# Substitutions in a nanobody designed against a polymerase beta nucleotidyltransferase domain

A methionine at the end of a helix marked the modelled binding site on the target, a polymerase beta nucleotidyltransferase domain-containing protein from the Parcubacteria group. All structures and binding outcomes described here were computed rather than measured.

Target sequence: MIHMTSSEKRIKQQIKAISDMIATRFNPQRIILFGSHAWGSPTSNSDVDLFIIQQSRKTRLERQREIRSSLFPPELAIDLFVYTPKEVERRLAMGDFFVKDIMTKGKVLYARE

Starting nanobody: QVQLVESGGGSVQAGGSLRLSCAASGYTSSISLMGWFRQAPGKEREGVAALNTGDGTTYYADSVKGRFTVSLDNAKNTVYLQMNSLKPEDTALYYCAALRLEYLGGSPYDATYYWGQGTQVTVSA

Predicted structure:
């Protein structure tokens, strides 16, 4: 049985709040938590790794800048990857282990129906 | 800014073995994964095997599990692919690949693959 400290509970609440804000403002297809906060042993200094699937005609950099700027002022150190559904499909088709790992082991924080 | 140099390809009969190596140089400090992809004529490039440079986790395509082994020499930034029990279906151009995290303001925001030139592996029946 895993027990969470007060600090761990606060970080998880902050992650949820960030996910809810992104979902409300951008209505993405998915928000996936990956890395140490999803499947590892995070510390208070661990970055929060978010993988967001967002349909858009904008470039990857533009998508990431828009979402990152909406999180100002920053509360947590966030690693933010914003891919379109097509970009994810292409990476999975080529056997990209980075994206495959996220899609199979990541914790889905938000999914559009 | 990442250079990848493969070696070890060649021709072998079915059931044989080959060992590929790939040395990375240049801007290597943010490489998070190194590994191997392959492309047969008329097919799309597919992932074969890879290794997470941070925690050592390995990944294999189902078609090569139990036959291929990926390993890394961190001191030399060199990834290896030991290929045993080779089949004609393994015939392909094998590419070394490195996944480098791209940073803005000290935080990663993208993951970019860098590719070697490829080394041919041919397995005859």
């Amino acid at each position: 049985m895993i027990h969470m400290t007060s600090s761990e509970k606060r970080i998880k609440q902050q992650i949820k709040a960030i996910s809810d804000m992104i979902a409300t403002r951008f209505n993405p297809q998915r928000i996936i938590l990956f890395g140490s906060h999803a499947w590892g042993s995070p510390t208070s200094n661990s970055d929060v790794d978010l993988f967001i699937i967002q349909q858009s005609r904008k470039t990857r950099l533009e998508r990431q800048r828009e979402i990152r700027s909406s999180l100002f002022p920053p509360e947590l150190a966030i690693d933010l990857f914003v891919y379109t559904p097509k970009e994810v499909e292409r990476r999975l088709a080529m056997g990209d282990f980075f994206v495959k790992d996220i899609m199979t082991k990541g914790k889905v924080l938000y999914a559009r129906e | 800014q990442v250079q990848l140099v493969e070696s070890g390809g060649g021709s072998v009969q079915a059931g044989g073995s080959l060992r590929l190596s790939c040395a990375a140089s240049g801007y290597t400090s943010s490489i998070s994964l190194m590994g191997w992809f392959r492309q047969a004529p008329g097919k799309e490039r597919e992932g074969v095997a890879a290794l997470n440079t941070g925690d050592g986790t390995t990944y294999y395509a189902d078609s090569v599990k139990g036959r291929f082994t990926v390993s890394l020499d961190n001191a030399k930034n060199t990834v290896y692919l030991q290929m045993n029990s080779l089949k004609p279906e393994d015939t392909a151009l094998y590419y070394c690949a490195a996944l480098r995290l791209e940073y803005l303001g000290g935080s990663p925001y993208d993951a970019t693959y860098y590719w070697g030139q490829g080394t041919q592996v041919t397995v005859s029946a």

Residues were numbered sequentially along each chain, without an antibody numbering scheme. That methionine, target Met94, lay against the nanobody's framework and CDR3, and CDR3 extended across the neighbouring strands and helices. Each step altered the best design so far, called the template, and was compared with it.

## Step 1. Ala111→Gly

Binder Ala111, in CDR3, rested on target Phe98 and hydrogen-bonded through its backbone to target Arg91. The Ala111→Gly change was predicted to hurt binding severely and was discarded. No reliable pose emerged. Glycine probably both removed a useful methyl group and loosened the loop.

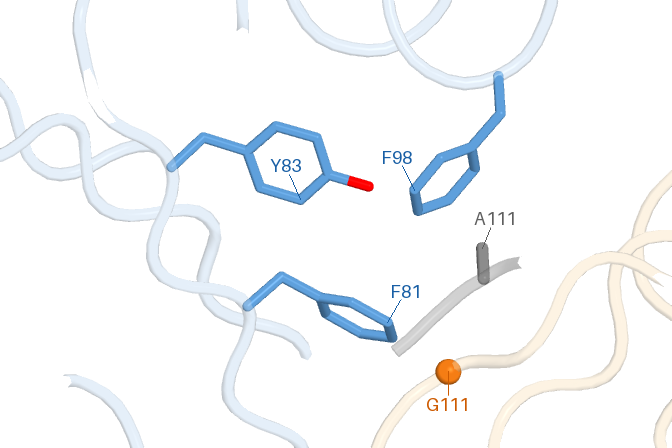
Ala111→Gly beside target Phe81, Tyr83 and Phe98, with the old side chain gray, the new one orange and target residues blue. These views use one predicted model apiece and draw its polar contacts as dashes; only those that persist from model to model count as bonds in the text.

## Step 2. Ala111→Phe/Tyr113→Leu

Ala111 was replaced together with CDR3 residue Tyr113, which lay against target Met94 and Asp96 and hydrogen-bonded to the latter. The variant was predicted to bind far less tightly than the template and could not be placed with confidence. Phenylalanine may have crowded the alanine's niche, and leucine lacks the hydroxyl, but the effects were inseparable.

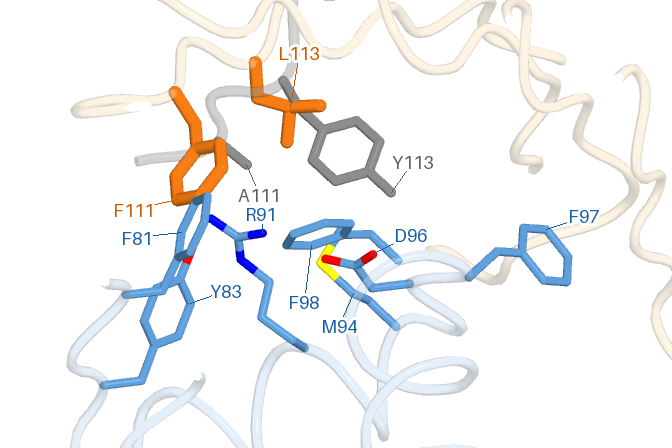
Ala111→Phe/Tyr113→Leu laid onto the earlier pose, near target Arg91, Met94, Asp96 and Phe98.

## Step 3. Tyr113→Glu

Only Tyr113, the partner of target Met94 and Asp96, was replaced. The variant's affinity was estimated to be far below the template's. Its pose was uncertain, but glutamate would plausibly have lost the ring's packing and placed a negative charge beside Asp96.

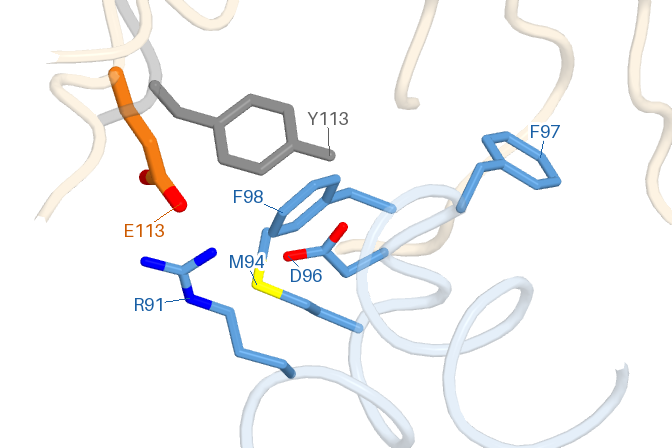
Tyr113→Glu laid onto the earlier pose, near target Arg91, Met94 and Asp96.

## Step 4. Leu33→Phe/Leu101→Met

Binder Leu33, in CDR1, only grazed target Phe97, while binder Leu101, in CDR3, contacted target Phe81. The double change was predicted to hurt binding and was dropped. No dependable pose was obtained. Both substitutions preserved hydrophobicity, so shape may have mattered, though neither could be singled out.

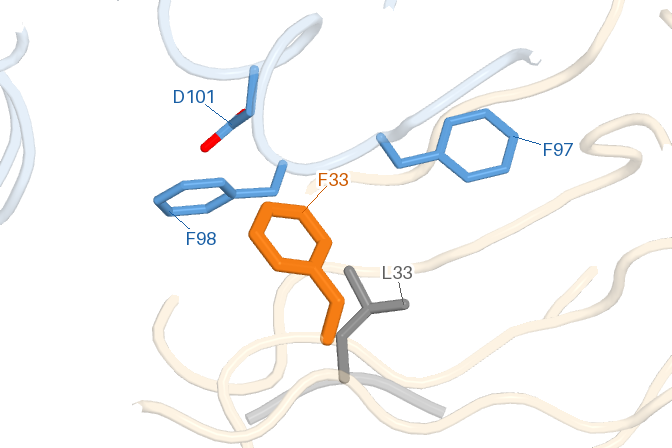
Leu33→Phe near target Phe97, Phe98 and Asp101.

## Step 5. Tyr113→His

A smaller polar ring replaced the tyrosine lying against target Met94 and Asp96. This variant was predicted to bind less tightly than the template, and its placement was unresolved. The loss was milder than with glutamate, perhaps because histidine retained a ring while falling short of tyrosine's reach.

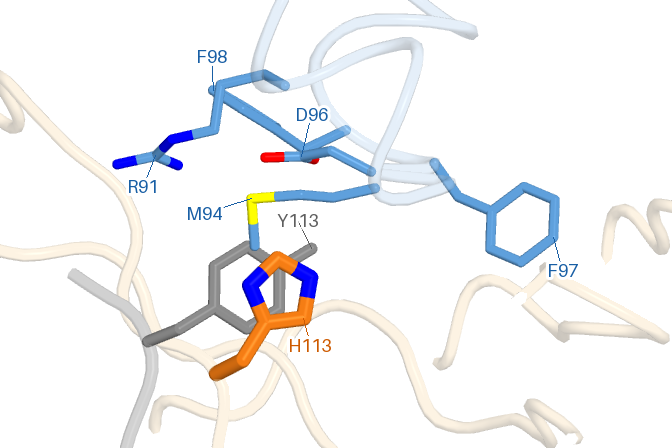
Tyr113→His near target Met94, Asp96 and Phe97.

## Step 6. Leu99→Ile/Tyr113→Gly

Binder Leu99, in CDR3, sat against target Phe98, and Tyr113 against target Met94 and Asp96. The variant's estimated affinity was much lower than the template's, with no trustworthy pose. Removing the tyrosine side chain could have sufficed, leaving the effect of isoleucine unknown.

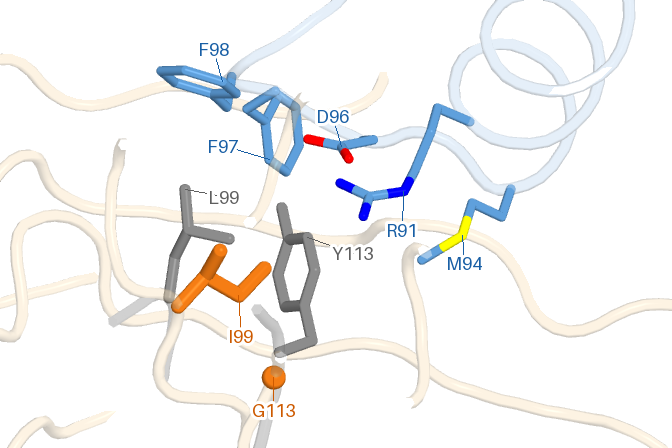
Leu99→Ile/Tyr113→Gly laid onto the earlier pose, near target Met94, Asp96 and Phe98.

## Step 7. Ser30→Gly

Binder Ser30, in CDR1, had no persistent contact with the target. The Ser30→Gly change was predicted to help binding greatly, and the variant became the template. Glycine made no steady contact either, so contacts did not explain the gain. It may have allowed a more favourable CDR1 conformation.

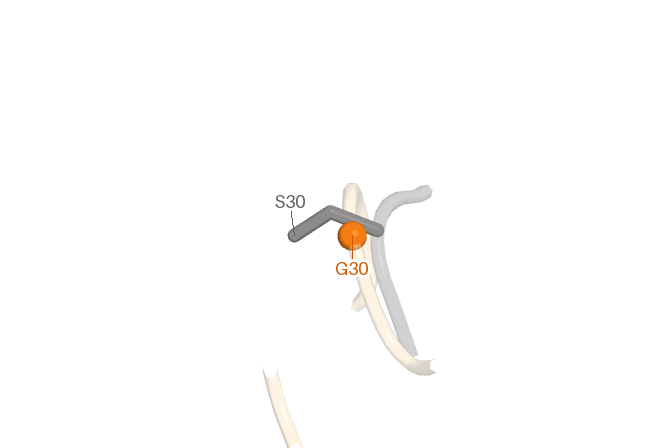
Ser30→Gly, with no target residue close enough to be drawn.

## Step 8. Gly30→Ser/Pro108→Val

Position 30, away from the target, reverted to serine, and valine replaced CDR3 Pro108, which lay on target Asp79 and Phe81. The variant was predicted to bind about as tightly as the template, which was retained. Val108 kept that packing and formed backbone hydrogen bonds with target Gln64 and Leu80. Unlike proline, valine has a backbone NH available to pair with a strand, which may have offset the loss of Gly30.

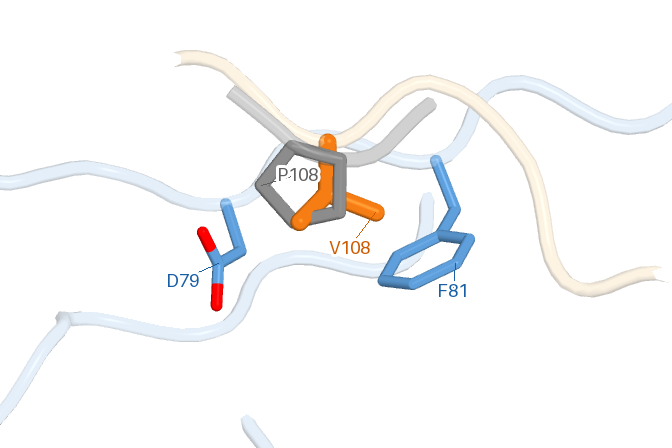
Pro108→Val beside target Asp79 and Phe81.

## Step 9. Leu33→Trp

In the current template, binder Leu33 contacted target Phe98. The tryptophan variant's affinity was estimated to be far lower than the template's. Trp33 lay instead against target Phe97 and Asp101, and binder Phe37 also reached Phe97. However, binder Tyr59 lost its hold on Asp101, and binder Gly47 its backbone hydrogen bond to target Met94. The bulky indole apparently displaced neighbouring interactions.

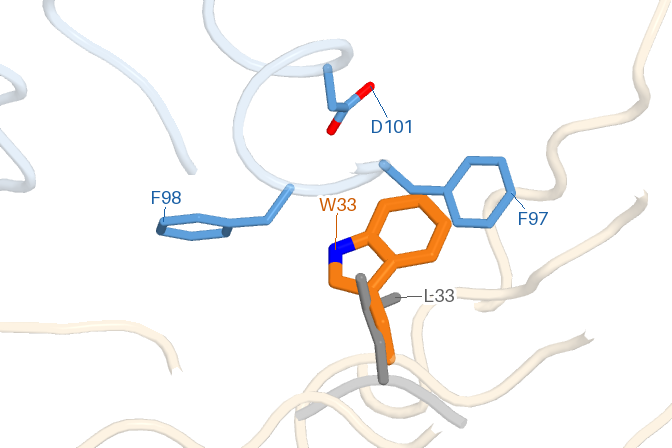
Leu33→Trp beside target Phe97, Phe98 and Asp101.

## Step 10. Leu33→Gly/Tyr109→Phe

Binder Leu33 rested on target Phe98, and CDR3 Tyr109 on target Leu61 and Gln64. The paired change was predicted to hurt binding badly and was not kept. No convincing pose resulted. Glycine may have left a gap beside Phe98, although loss of the tyrosine hydroxyl could also have contributed.

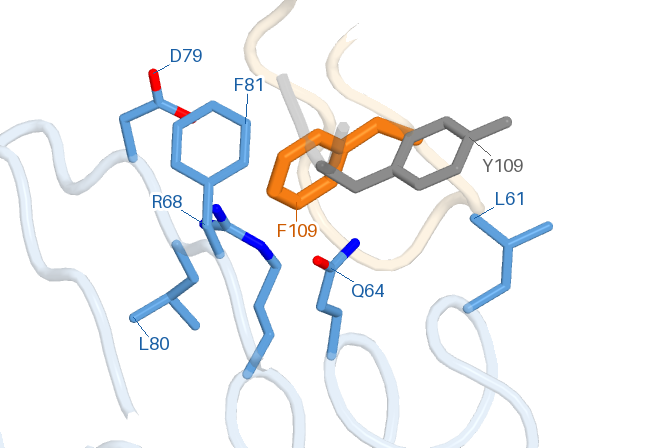
Tyr109→Phe near target Leu61, Gln64 and Phe81.

## Step 11. Tyr113→Met

A flexible nonpolar side chain replaced the tyrosine that met target Met94 and hydrogen-bonded to Asp96. The variant was predicted to bind much less tightly than the template. The nanobody adopted another pose, in which Met113 merely brushed target Leu92. Hydrophobicity alone seemed insufficient at this position.

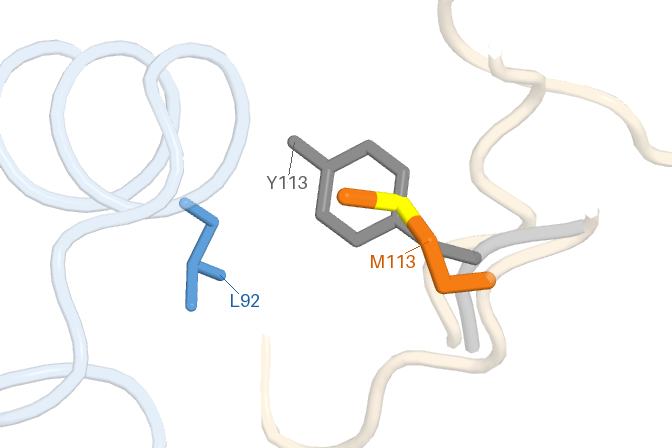
Tyr113→Met near target Leu92, with the old binder laid onto the new pose.

## Step 12. Leu104→Tyr

Binder Leu104, in CDR3, lay against Leu61 and Arg65 on a target helix. The tyrosine variant's affinity was estimated to be higher than the template's, and it was carried forward. Tyr104 kept the same partners, while binder Pro108 gained a backbone hydrogen bond to target Gln64. The broad ring probably covered the leucine and the arginine's aliphatic stem more fully.

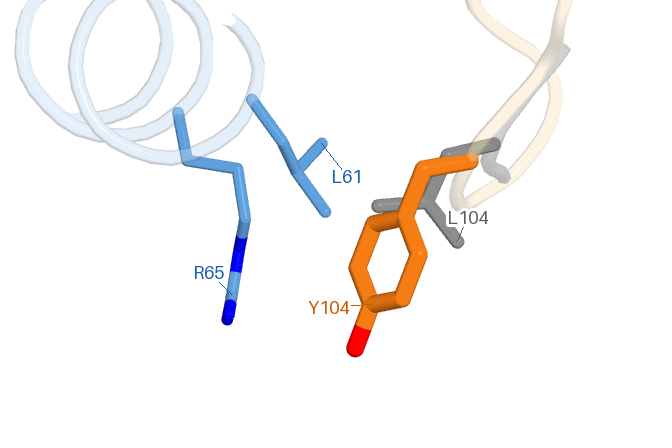
Leu104→Tyr beside target Leu61 and Arg65.

## Step 13. Pro108→Tyr/Asp110→Thr

Binder Pro108 contacted target Gln64, Asp79 and Phe81. Its CDR3 neighbour Asp110 formed salt bridges with target Arg60 and Arg91 and a hydrogen bond with target Tyr83. The combined change was predicted to hurt binding and was set aside. In an altered pose, Tyr108 met target Lys105 and Gly106, while Thr110 scarcely reached target Thr104. Lost charge pairing, added bulk or both may have dislodged the loop.

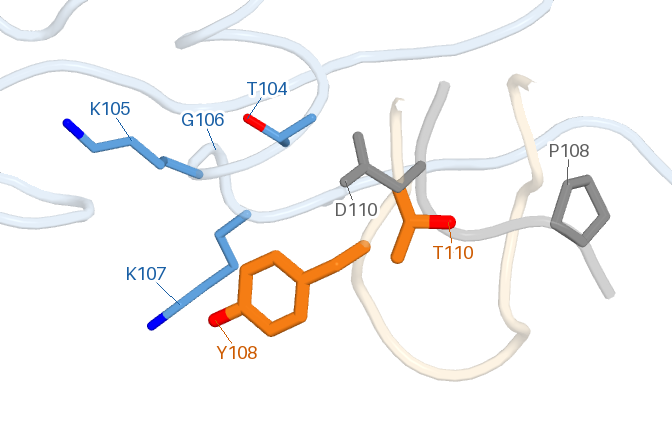
Pro108→Tyr/Asp110→Thr near target Thr104, Lys105 and Gly106, with the old binder laid onto the new pose.

## Step 14. Tyr109→Asp/Asp110→Leu

Binder Tyr109 lay on target Leu61 and Gln64, while Asp110 engaged target Arg60, Arg91 and Tyr83. The variant was predicted to bind far less tightly than the template. Asp109 formed a salt bridge with target Arg68 and a backbone hydrogen bond to Gln64, but Leu110 only skimmed target Gln64 and Phe81.

Binder Ala111 gained contact with Phe81 but lost its bond to Arg91, and binder Tyr104 and Tyr113 parted from target Leu61 and Met94, respectively. The relocated charge apparently could not replace the original network.

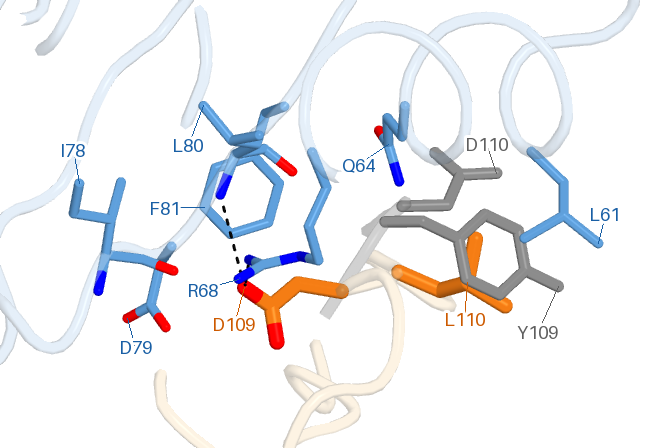
Tyr109→Asp/Asp110→Leu near target Leu61, Gln64, Arg68 and Phe81.

## Step 15. Leu101→Phe/Ser107→Arg

In CDR3, Leu101 contacted target Phe81, and Ser107 hydrogen-bonded to target Arg68. The variant's estimated affinity exceeded the template's, and both substitutions were adopted. Phe101 bridged target Phe81 and Phe98. Arg107 formed salt bridges with target Asp47 and Asp79 and lay against target Ala77 and the like-charged Arg68.

Binder Tyr109 gained contact with target Arg60, although the Pro108 bond to target Gln64 and the Asp110 salt bridge to target Arg91 disappeared. Aromatic packing, the new ion pairs or both probably outweighed these costs.

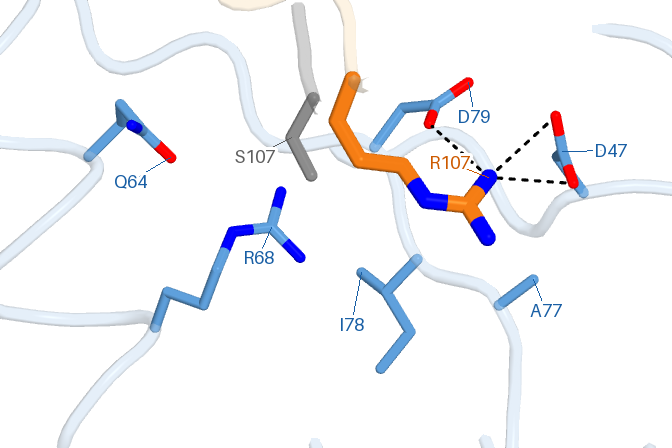
Ser107→Arg near target Asp47, Arg68, Ala77 and Asp79.

## Step 16. Tyr59→Lys

Binder Tyr59, in CDR2, lay against target Phe97 and Asp101, hydrogen-bonding to the latter. The Tyr59→Lys change was predicted to hurt binding, and the template stood. Lys59 still touched Phe97 and formed a salt bridge with Asp101, but came close to target Lys105. Binder Leu33 lost contact with target Phe98, and binder Gly47 its bond to target Met94. Repulsion and the missing ring likely cost more than the ion pair supplied.

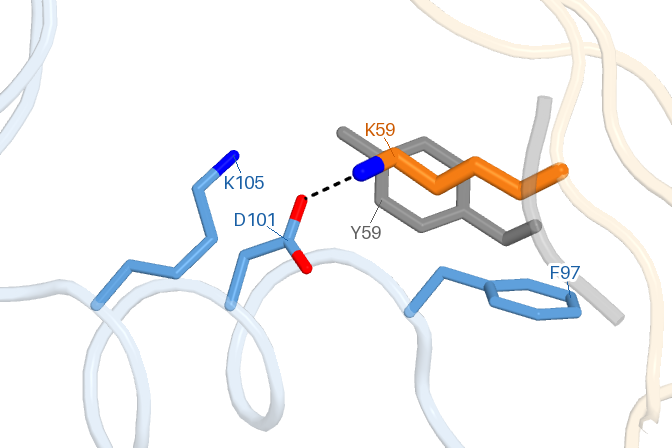
Tyr59→Lys near target Phe97, Asp101 and Lys105.

## The resulting design

The best design came from step 15 and carried Ser30→Gly/Leu101→Phe/Leu104→Tyr/Ser107→Arg. It was predicted to bind far more tightly than the starting nanobody, with a confidently modelled interface.

Final nanobody: QVQLVESGGGSVQAGGSLRLSCAASGYTSGISLMGWFRQAPGKEREGVAALNTGDGTTYYADSVKGRFTVSLDNAKNTVYLQMNSLKPEDTALYYCAALRFEYYGGRPYDATYYWGQGTQVTVSA

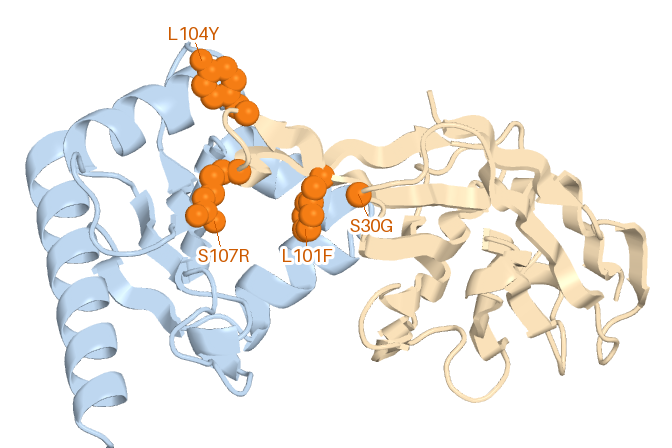
The final complex, with the target pale blue, the binder pale orange and side chains that differ from the start as orange spheres.

## What the predictions favoured

Around target Met94 and Asp96, the predictions favoured tyrosine at binder position 113, supplying both a ring and a hydroxyl, alongside the untested framework contacts of Phe37, Gly47 and Trp115. Target Phe81, Phe97 and Phe98 suited closely fitted hydrophobic or aromatic partners: binder Leu33, Tyr59, Leu99, Phe101 and Ala111. Binder Tyr104 and Tyr109 covered the helix bearing target Leu61.

The favoured charges were binder Asp110 facing target Arg60 and binder Arg107 facing target Asp47 and Asp79, although neither was tested alone. Glycine at position 30 was preferred without direct contact, and valine appeared acceptable at 108.

The predictions disfavoured every tested replacement of Tyr113, glycine at 111, tryptophan at 33 and the paired changes that removed Asp110. They also disfavoured trading an interface tyrosine for a charged residue, even when a new salt bridge formed.